The starting design was a nanobody modelled against S-adenosylmethionine decarboxylase from Bacteroidota, with its CDR loops resting on a helical surface and an adjoining loop of the target. All structures and outcomes here came from computation, and they remain plausible predictions that were not checked by measurement.

Target sequence: MEHITPQHKSVTAHIYSLRLWIKTIEPEYLKETFDKLLSSTEFHVLNFSEYFFPVQGYTAIWLLAESHLAIHTFPQNGWCYIELSGCNKDKTNLFREQVGLMDFEIKWETPEMTESSPGDS

Starting nanobody: EVQLVESGGGLVQPGGSLRLSCAASGRTDSIGFMAWYRQAPGKGRELVAGINSKGFTVYADSVKGRFTISRDNAKNTLYLQMNSLRPEDTAVYYCAARLRGSGGPDPRNEDDYDYWGQGTLVTVSS

Predicted structure:
Amino acid sequence: MEHITPQHKSVTAHIYSLRLWIKTIEPEYLKETFDKLLSSTEFHVLNFSEYFFPVQGYTAIWLLAESHLAIHTFPQNGWCYIELSGCNKDKTNLFREQVGLMDFEIKWETPEMTESSPGDS
Amino acid sequence: EVQLVESGGGLVQPGGSLRLSCAASGRTDSIGFMAWYRQAPGKGRELVAGINSKGFTVYADSVKGRFTISRDNAKNTLYLQMNSLRPEDTAVYYCAARLRGSGGPDPRNEDDYDYWGQGTLVTVSS
């Protein structure tokens, strides 16, 4: 692959991030839900890891071709934290749309997805 | 059981506007997600727009900025305001609904809709 850095057509790497909370914590439901969301938004899952804490909750991460999806539950308050990152704006937007349509209470940390770049920042 | 009845279709010139309505009756408190689909002659059905009970919306790329979906939960009625109509918008428009907790996450998966209306024809022609 060629390296291209034109003066007037800067090439920037962009990471699109989505962070939210959902009011549901059951691990089997969460895994099934996010497996379906990643599949329907065409994120390519490379690996999956999970851990059940005896008291503090459930943690899972999907390693994606483009970055990751991570979730963490907090049984004391009944919330699950969700973090998605990726290099593909359209897939990240689609994930945001689809998770927003799900039948659970949502609190958005990023009401719109966020964009990060090492360029003109 | 839920019944869906569409109205508001008709003949309109390019650039014109129409407003579609879908009256829901029956156990409407069980409806979670509602959508408008359309089917052009010789084509499959496609999602136009959708809205959940909390007002979160999605739109097909081809209608963004021209169509607006809305929902009046007190009247159990779904609306589609269609502006700047084009000949390619000609289709039978269907109202569809999913029960709460039903179906997967993809609003474009027709198999996940529990109820469908009979459709209303929209023709955009000069």

Residues are numbered sequentially along each chain, without an antibody numbering scheme. In CDR1, binder F33 lay against target L101. In CDR2, N52 hydrogen-bonded to the backbone of target G100, F56 covered target E97, G100 and L101, and V58 met target E97 and L101. In CDR3, R100 formed a salt bridge with target D103, P105 rested on target K36 and L37, and P107 on target Q98 and L101. Each step mutated the best design so far, called the baseline, and was compared with it.

The first step, R108Y in CDR3, gave a loss in predicted affinity. The arginine had only grazed target L94, and with tyrosine in its place the binder could not be positioned with confidence. So faint an original contact did not explain the loss. The starting design remained the baseline.

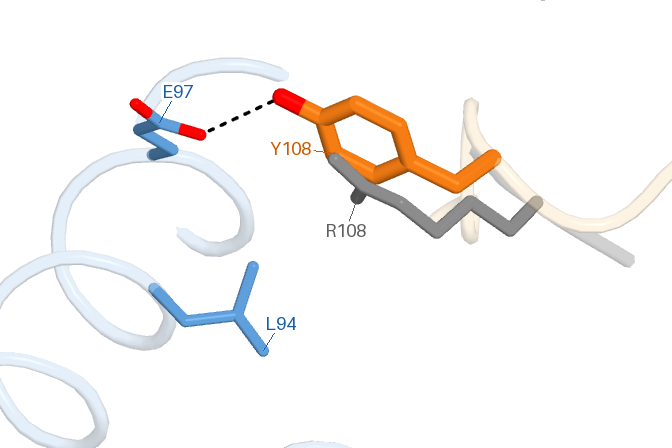
Binder R108Y near target L94 and E97, with the old side chain in gray, the new one in orange and target residues in blue. The close-ups each come from a single predicted structure, whose polar contacts are dashed; a bond that most other predictions lack is treated as absent in the text.

The F56N and P105T variant was compared with the baseline, and its predicted binding was judged far better. Binder N56 traded the phenylalanine's broad packing for a hydrogen bond to the backbone of target G100. T105 kept the proline's contact with target L37, left K36, reached M102 and hydrogen-bonded to S40. Elsewhere, binder D106 settled against target Q98, while binder N52 lost its bond to target G100. Both new side chains could donate hydrogen bonds, which may have helped, but neither was tested alone. Both were carried forward.

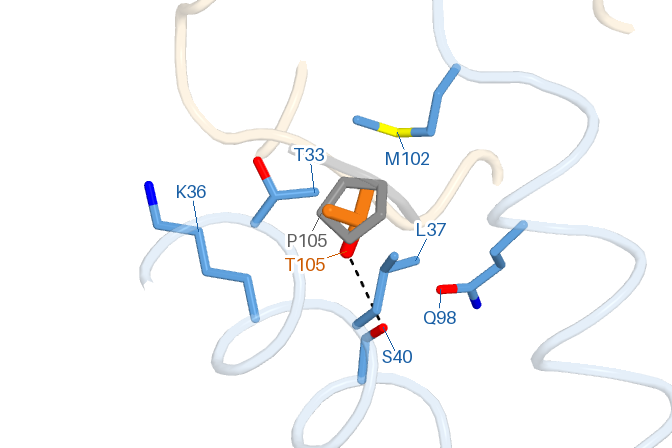
Binder P105T among target T33, K36, L37, S40, Q98 and M102.

Following T57L and T105H, the binder was predicted to hold the target far more weakly. Binder position 57, in CDR2, only brushed target L101 with either side chain. H105 still met target L37 and M102 and added T33, but the hydrogen bond to S40 disappeared, as did that from binder N52 to the backbone of target L101. The ring may have been too bulky for the threonine's place, although the leucine could also have contributed. Neither mutation was kept.

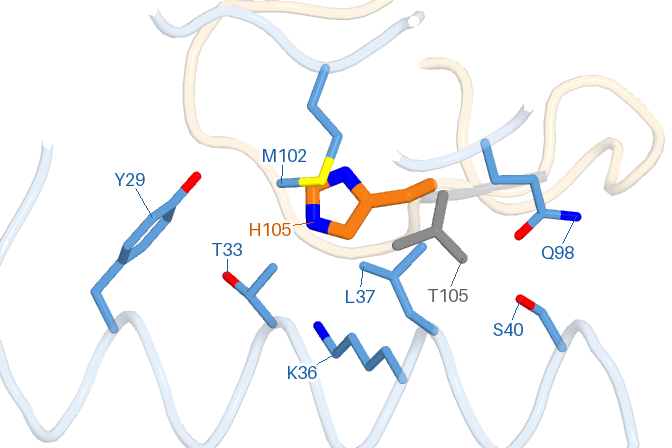
Binder T105H with nearby target residues, including T33, L37, S40 and M102.

For the N52I and T57W variant, the modelled strength of binding shrank sharply. In the baseline, binder N52 lay against target L101 and hydrogen-bonded to the backbone of L101 and M102, which an isoleucine side chain cannot do. Tryptophan meanwhile added bulk where T57 had scarcely reached the target. No reliable placement emerged, so the cause stayed uncertain, and the baseline stood.

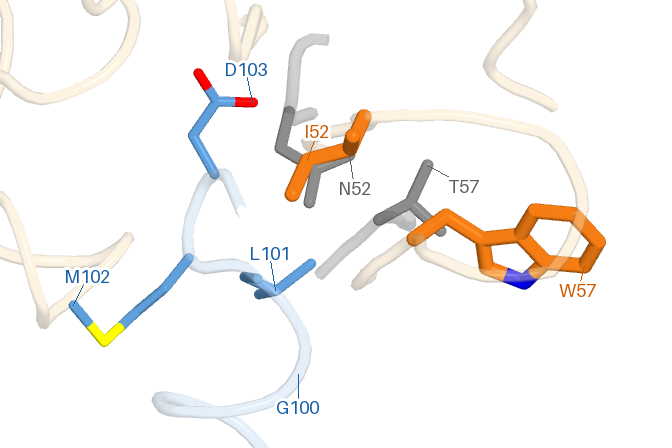
Binder N52I and T57W beside target G100, L101, M102 and D103.

The next step, G103T in CDR3, brought a gain in predicted affinity. Glycine, lacking a side chain, had hardly reached target K36. Threonine fitted against Y29, E32, T33 and K36 along a target helix and hydrogen-bonded to E32 and K36. The backbone of binder S102 also gained a bond to target Y29, and binder T105 gained one to target Q98. With both a methyl and a hydroxyl, threonine appeared well suited to this partly polar helix face. It joined the baseline.

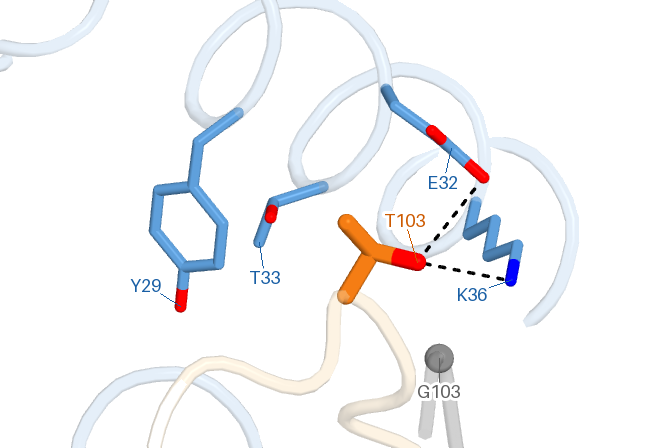
Binder G103T beside target Y29, E32, T33 and K36.

Set against that baseline, the V58R variant was judged worse in predicted binding. Valine had touched both target E97 and L101, whereas arginine retained only L101. Binder R108 lost the salt bridge it had by then formed with target E97, and binder T105 and P107 lost their respective hydrogen bond and packing with target Q98. The long cationic chain seemed to disturb its neighbours without pairing with the nearby glutamate. V58 stayed.

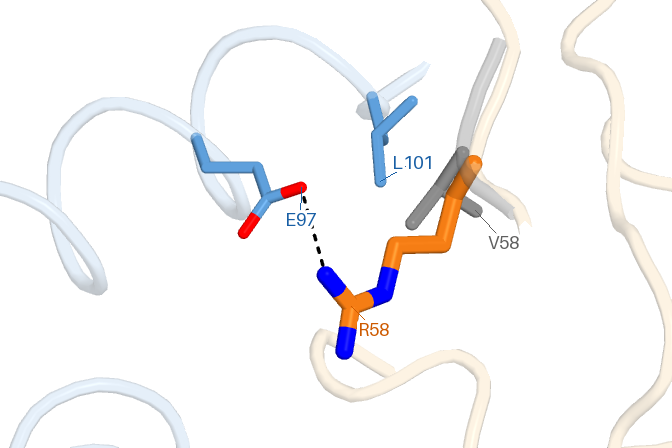
Binder V58R beside target E97 and L101.

After F33L and N52M, the nanobody was expected to bind much more weakly. Binder F33 had packed against target L101 and bonded through its backbone to target D103, while leucine only skimmed L101. M52 lay against target L101 and D103 but gave up the asparagine's bonds to the target backbone. Binder K54, R98 and R100 picked up contacts, yet CDR3 lost others with target Y29, T33 and Q98. The additions apparently did not repay the losses, and the pair was dropped.

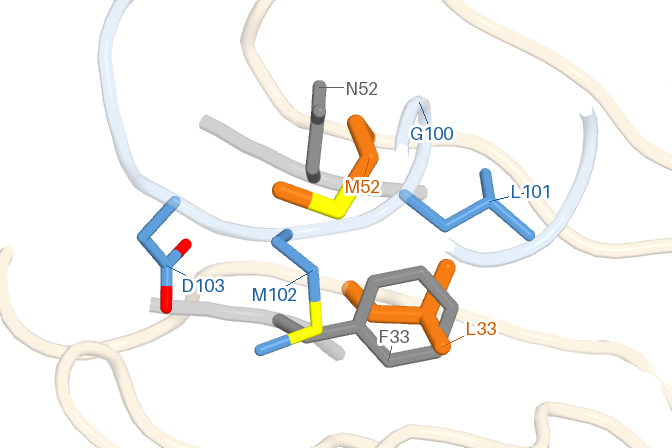
Binder N52M and F33L with target G100, L101, M102 and D103.

With G32S and V58I, the computed strength of binding fell. In CDR1, serine rested on target D103, which glycine had barely reached, and I58 kept the valine's contacts with target E97 and L101. Binder N52, however, no longer packed against target L101. The added volume may have nudged CDR2, though the effect could not be assigned to either mutation. The baseline was unchanged.

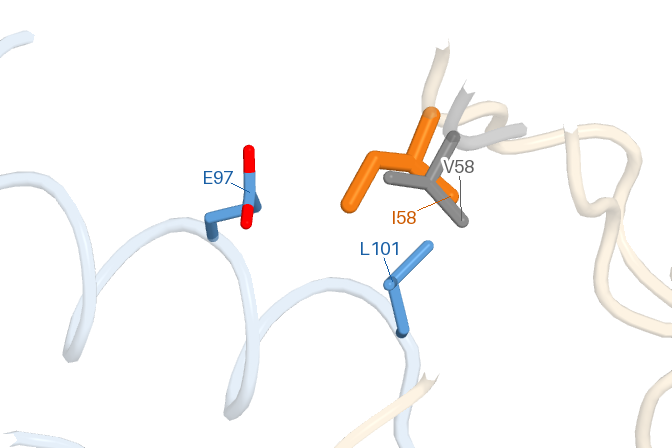
Binder V58I next to target E97 and L101.

The S53T and D106N step left predicted affinity at about parity. Binder T53 hydrogen-bonded to target D103 through both backbone and side chain, as serine had. N106 lay against target S40 and Q98 just as aspartate had, suggesting that a negative charge was not essential there. With no clear advantage, neither mutation was adopted.

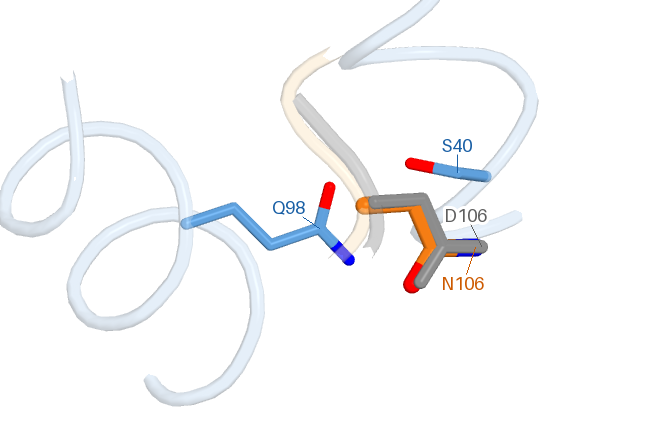
Binder D106N beside target S40 and Q98.

The D106Q variant was weighed against the baseline, and its modelled binding was judged far worse. Glutamine kept the contact with target S40 but lost Q98. Binder P107 also came away from target Q98, and the hydrogen bonds from binder S102 to target Y29 and from binder T103 to target E32 vanished. Since asparagine had been tolerated, the likely trouble was glutamine's extra methylene, which may have displaced CDR3. D106 was retained.

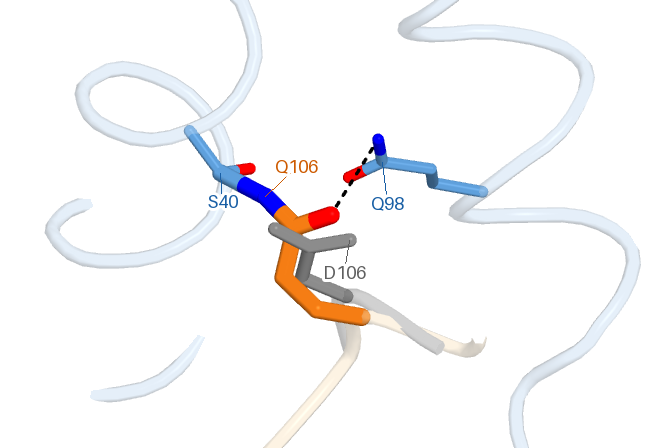
Binder D106Q with target S40 and Q98.

Following N56S and S102G, the binder was predicted to bind about as strongly as before. The shorter S56 lost the hydrogen bond to target G100 and only brushed G100 and L101. Binder G102 preserved the bond to target Y29, which came from the main chain and so needed no side chain. Neither original side chain seemed indispensable, but the baseline stayed as it was.

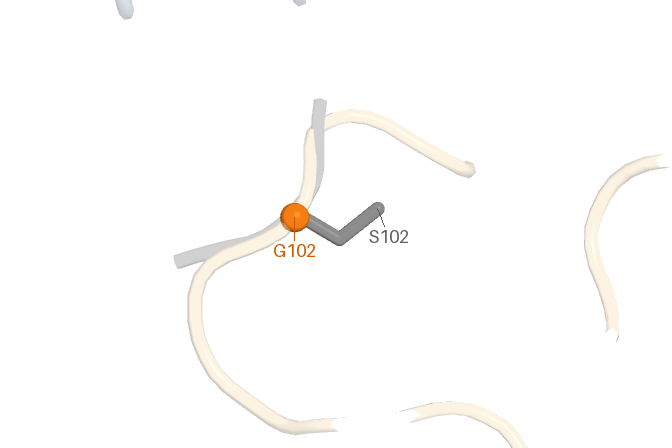
Binder S102G, with no target residue near enough to be drawn.

For the F33L and G104T variant, the predicted strength of binding grew. Binder L33 gave up the phenylalanine's packing against target L101 and its backbone bond to target D103, remaining only faintly in touch with both. T104 grazed target K36, as glycine had. Binder T105 gained packing against target Q98, but the contacts did not really explain the improvement or show which mutation caused it. Both entered the baseline.

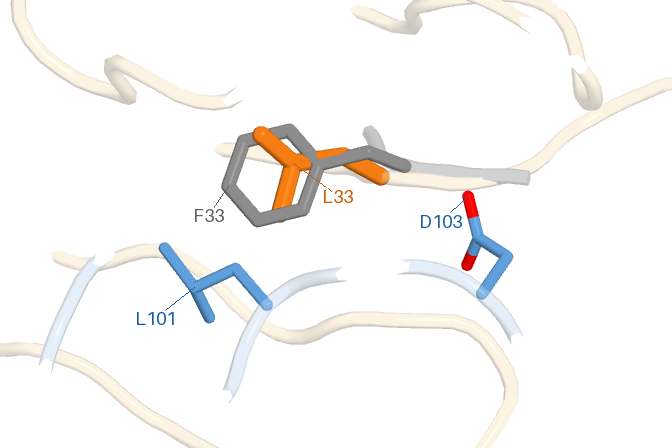
Binder F33L near target L101 and D103.

The N52W and R108K step produced a large loss in predicted affinity. In the baseline, binder N52 hydrogen-bonded to the backbone of target G100, L101 and M102, and binder R108 paired with target E97. The variant had no dependable binding geometry. Lysine preserved the charge, whereas tryptophan put a large ring in place of a small amide, making position 52 the likelier but unproven cause. Neither mutation was kept.

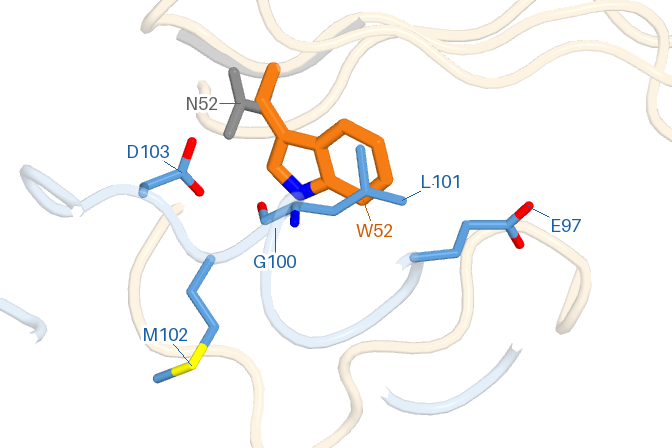
Binder N52W, with the variant overlaid on the earlier design's pose, near target E97, G100, L101, M102 and D103.

When the N52Y and K54P variant was compared with the baseline, its computed binding was judged far worse. Tyrosine removed the amide that had bonded to the target backbone, while proline replaced a lysine lying against target F104 and could have restricted the shape of CDR2. The complex could not be modelled confidently, so both explanations remained tentative. The baseline held.

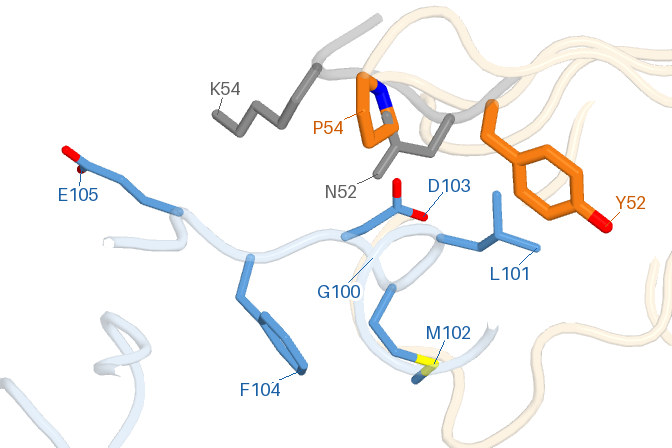
Binder N52Y and K54P along the target stretch from G100 to E105.

Following N52H alone, the nanobody was expected to bind more weakly. Histidine packed against target L101 and M102, kept the bond to the M102 backbone and added one to D103, but lost those to G100 and L101. Binder K54 gained bonds to the target backbone, while binder S53 lost its bonds to target D103 and binder N56 its bond to target G100. Even a polar replacement thus seemed to rearrange CDR2 unfavorably, and N52 stayed.

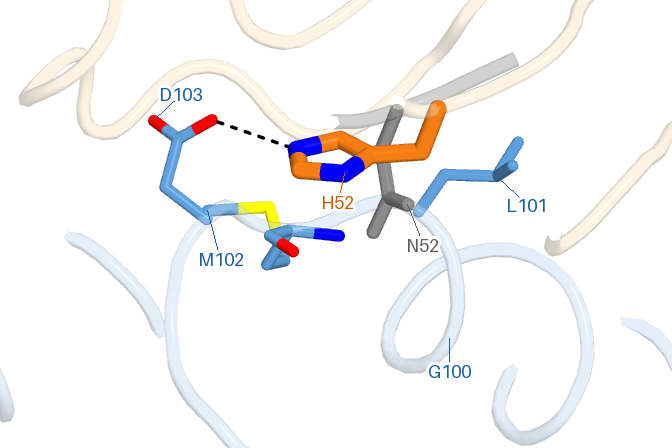
Binder N52H beside target G100, L101, M102 and D103.

The best design overall carried F33L, F56N, G103T, G104T and P105T. Its predicted binding was far better than that of the start, and its interface was modelled with confidence.

Final nanobody: EVQLVESGGGLVQPGGSLRLSCAASGRTDSIGLMAWYRQAPGKGRELVAGINSKGNTVYADSVKGRFTISRDNAKNTLYLQMNSLRPEDTAVYYCAARLRGSTTTDPRNEDDYDYWGQGTLVTVSS

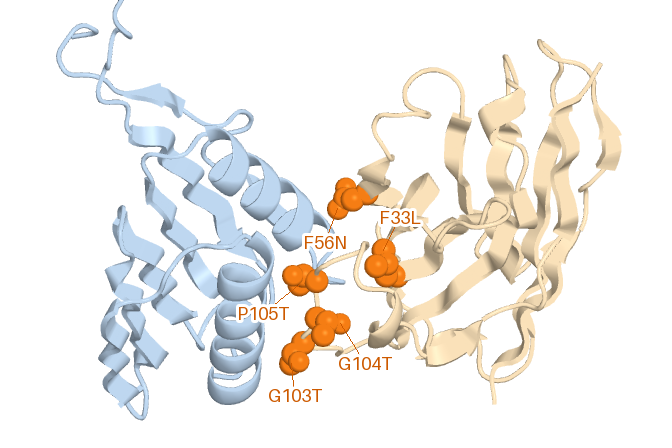
The whole final complex, with the target in pale blue, the binder in pale orange and side chains that differ from the start as orange spheres.

Taken together, the predictions favored a binder that met this target with compact, mostly polar side chains. In CDR2, they favored asparagine at 52 to bond with the backbone of target G100 to M102, a small hydroxyl residue at 53 for target D103, a small polar residue at 56, and valine at 58 against target E97. Binder K54 added contact with target F104.

In CDR3, they favored threonine at 103 against the target helix from Y29 to K36, the only gain traced to a single mutation, and threonine at 105 among target L37, Q98 and M102. Aspartate or asparagine suited binder position 106, beside target S40 and Q98. The backbone at binder position 102 bonded to target Y29, binder P107 covered target Q98 and L101, and binder R108 supplied a positive charge for target E97.

The main thing to avoid was extra length or bulk where a side chain already fitted, as with histidine at binder position 52, arginine at 58 and glutamine at 106. Tyrosine at 108 was also disfavored, as were hydrophobic or aromatic replacements at 52 and histidine at 105, although the evidence for those at 52 and 105 came from paired mutations.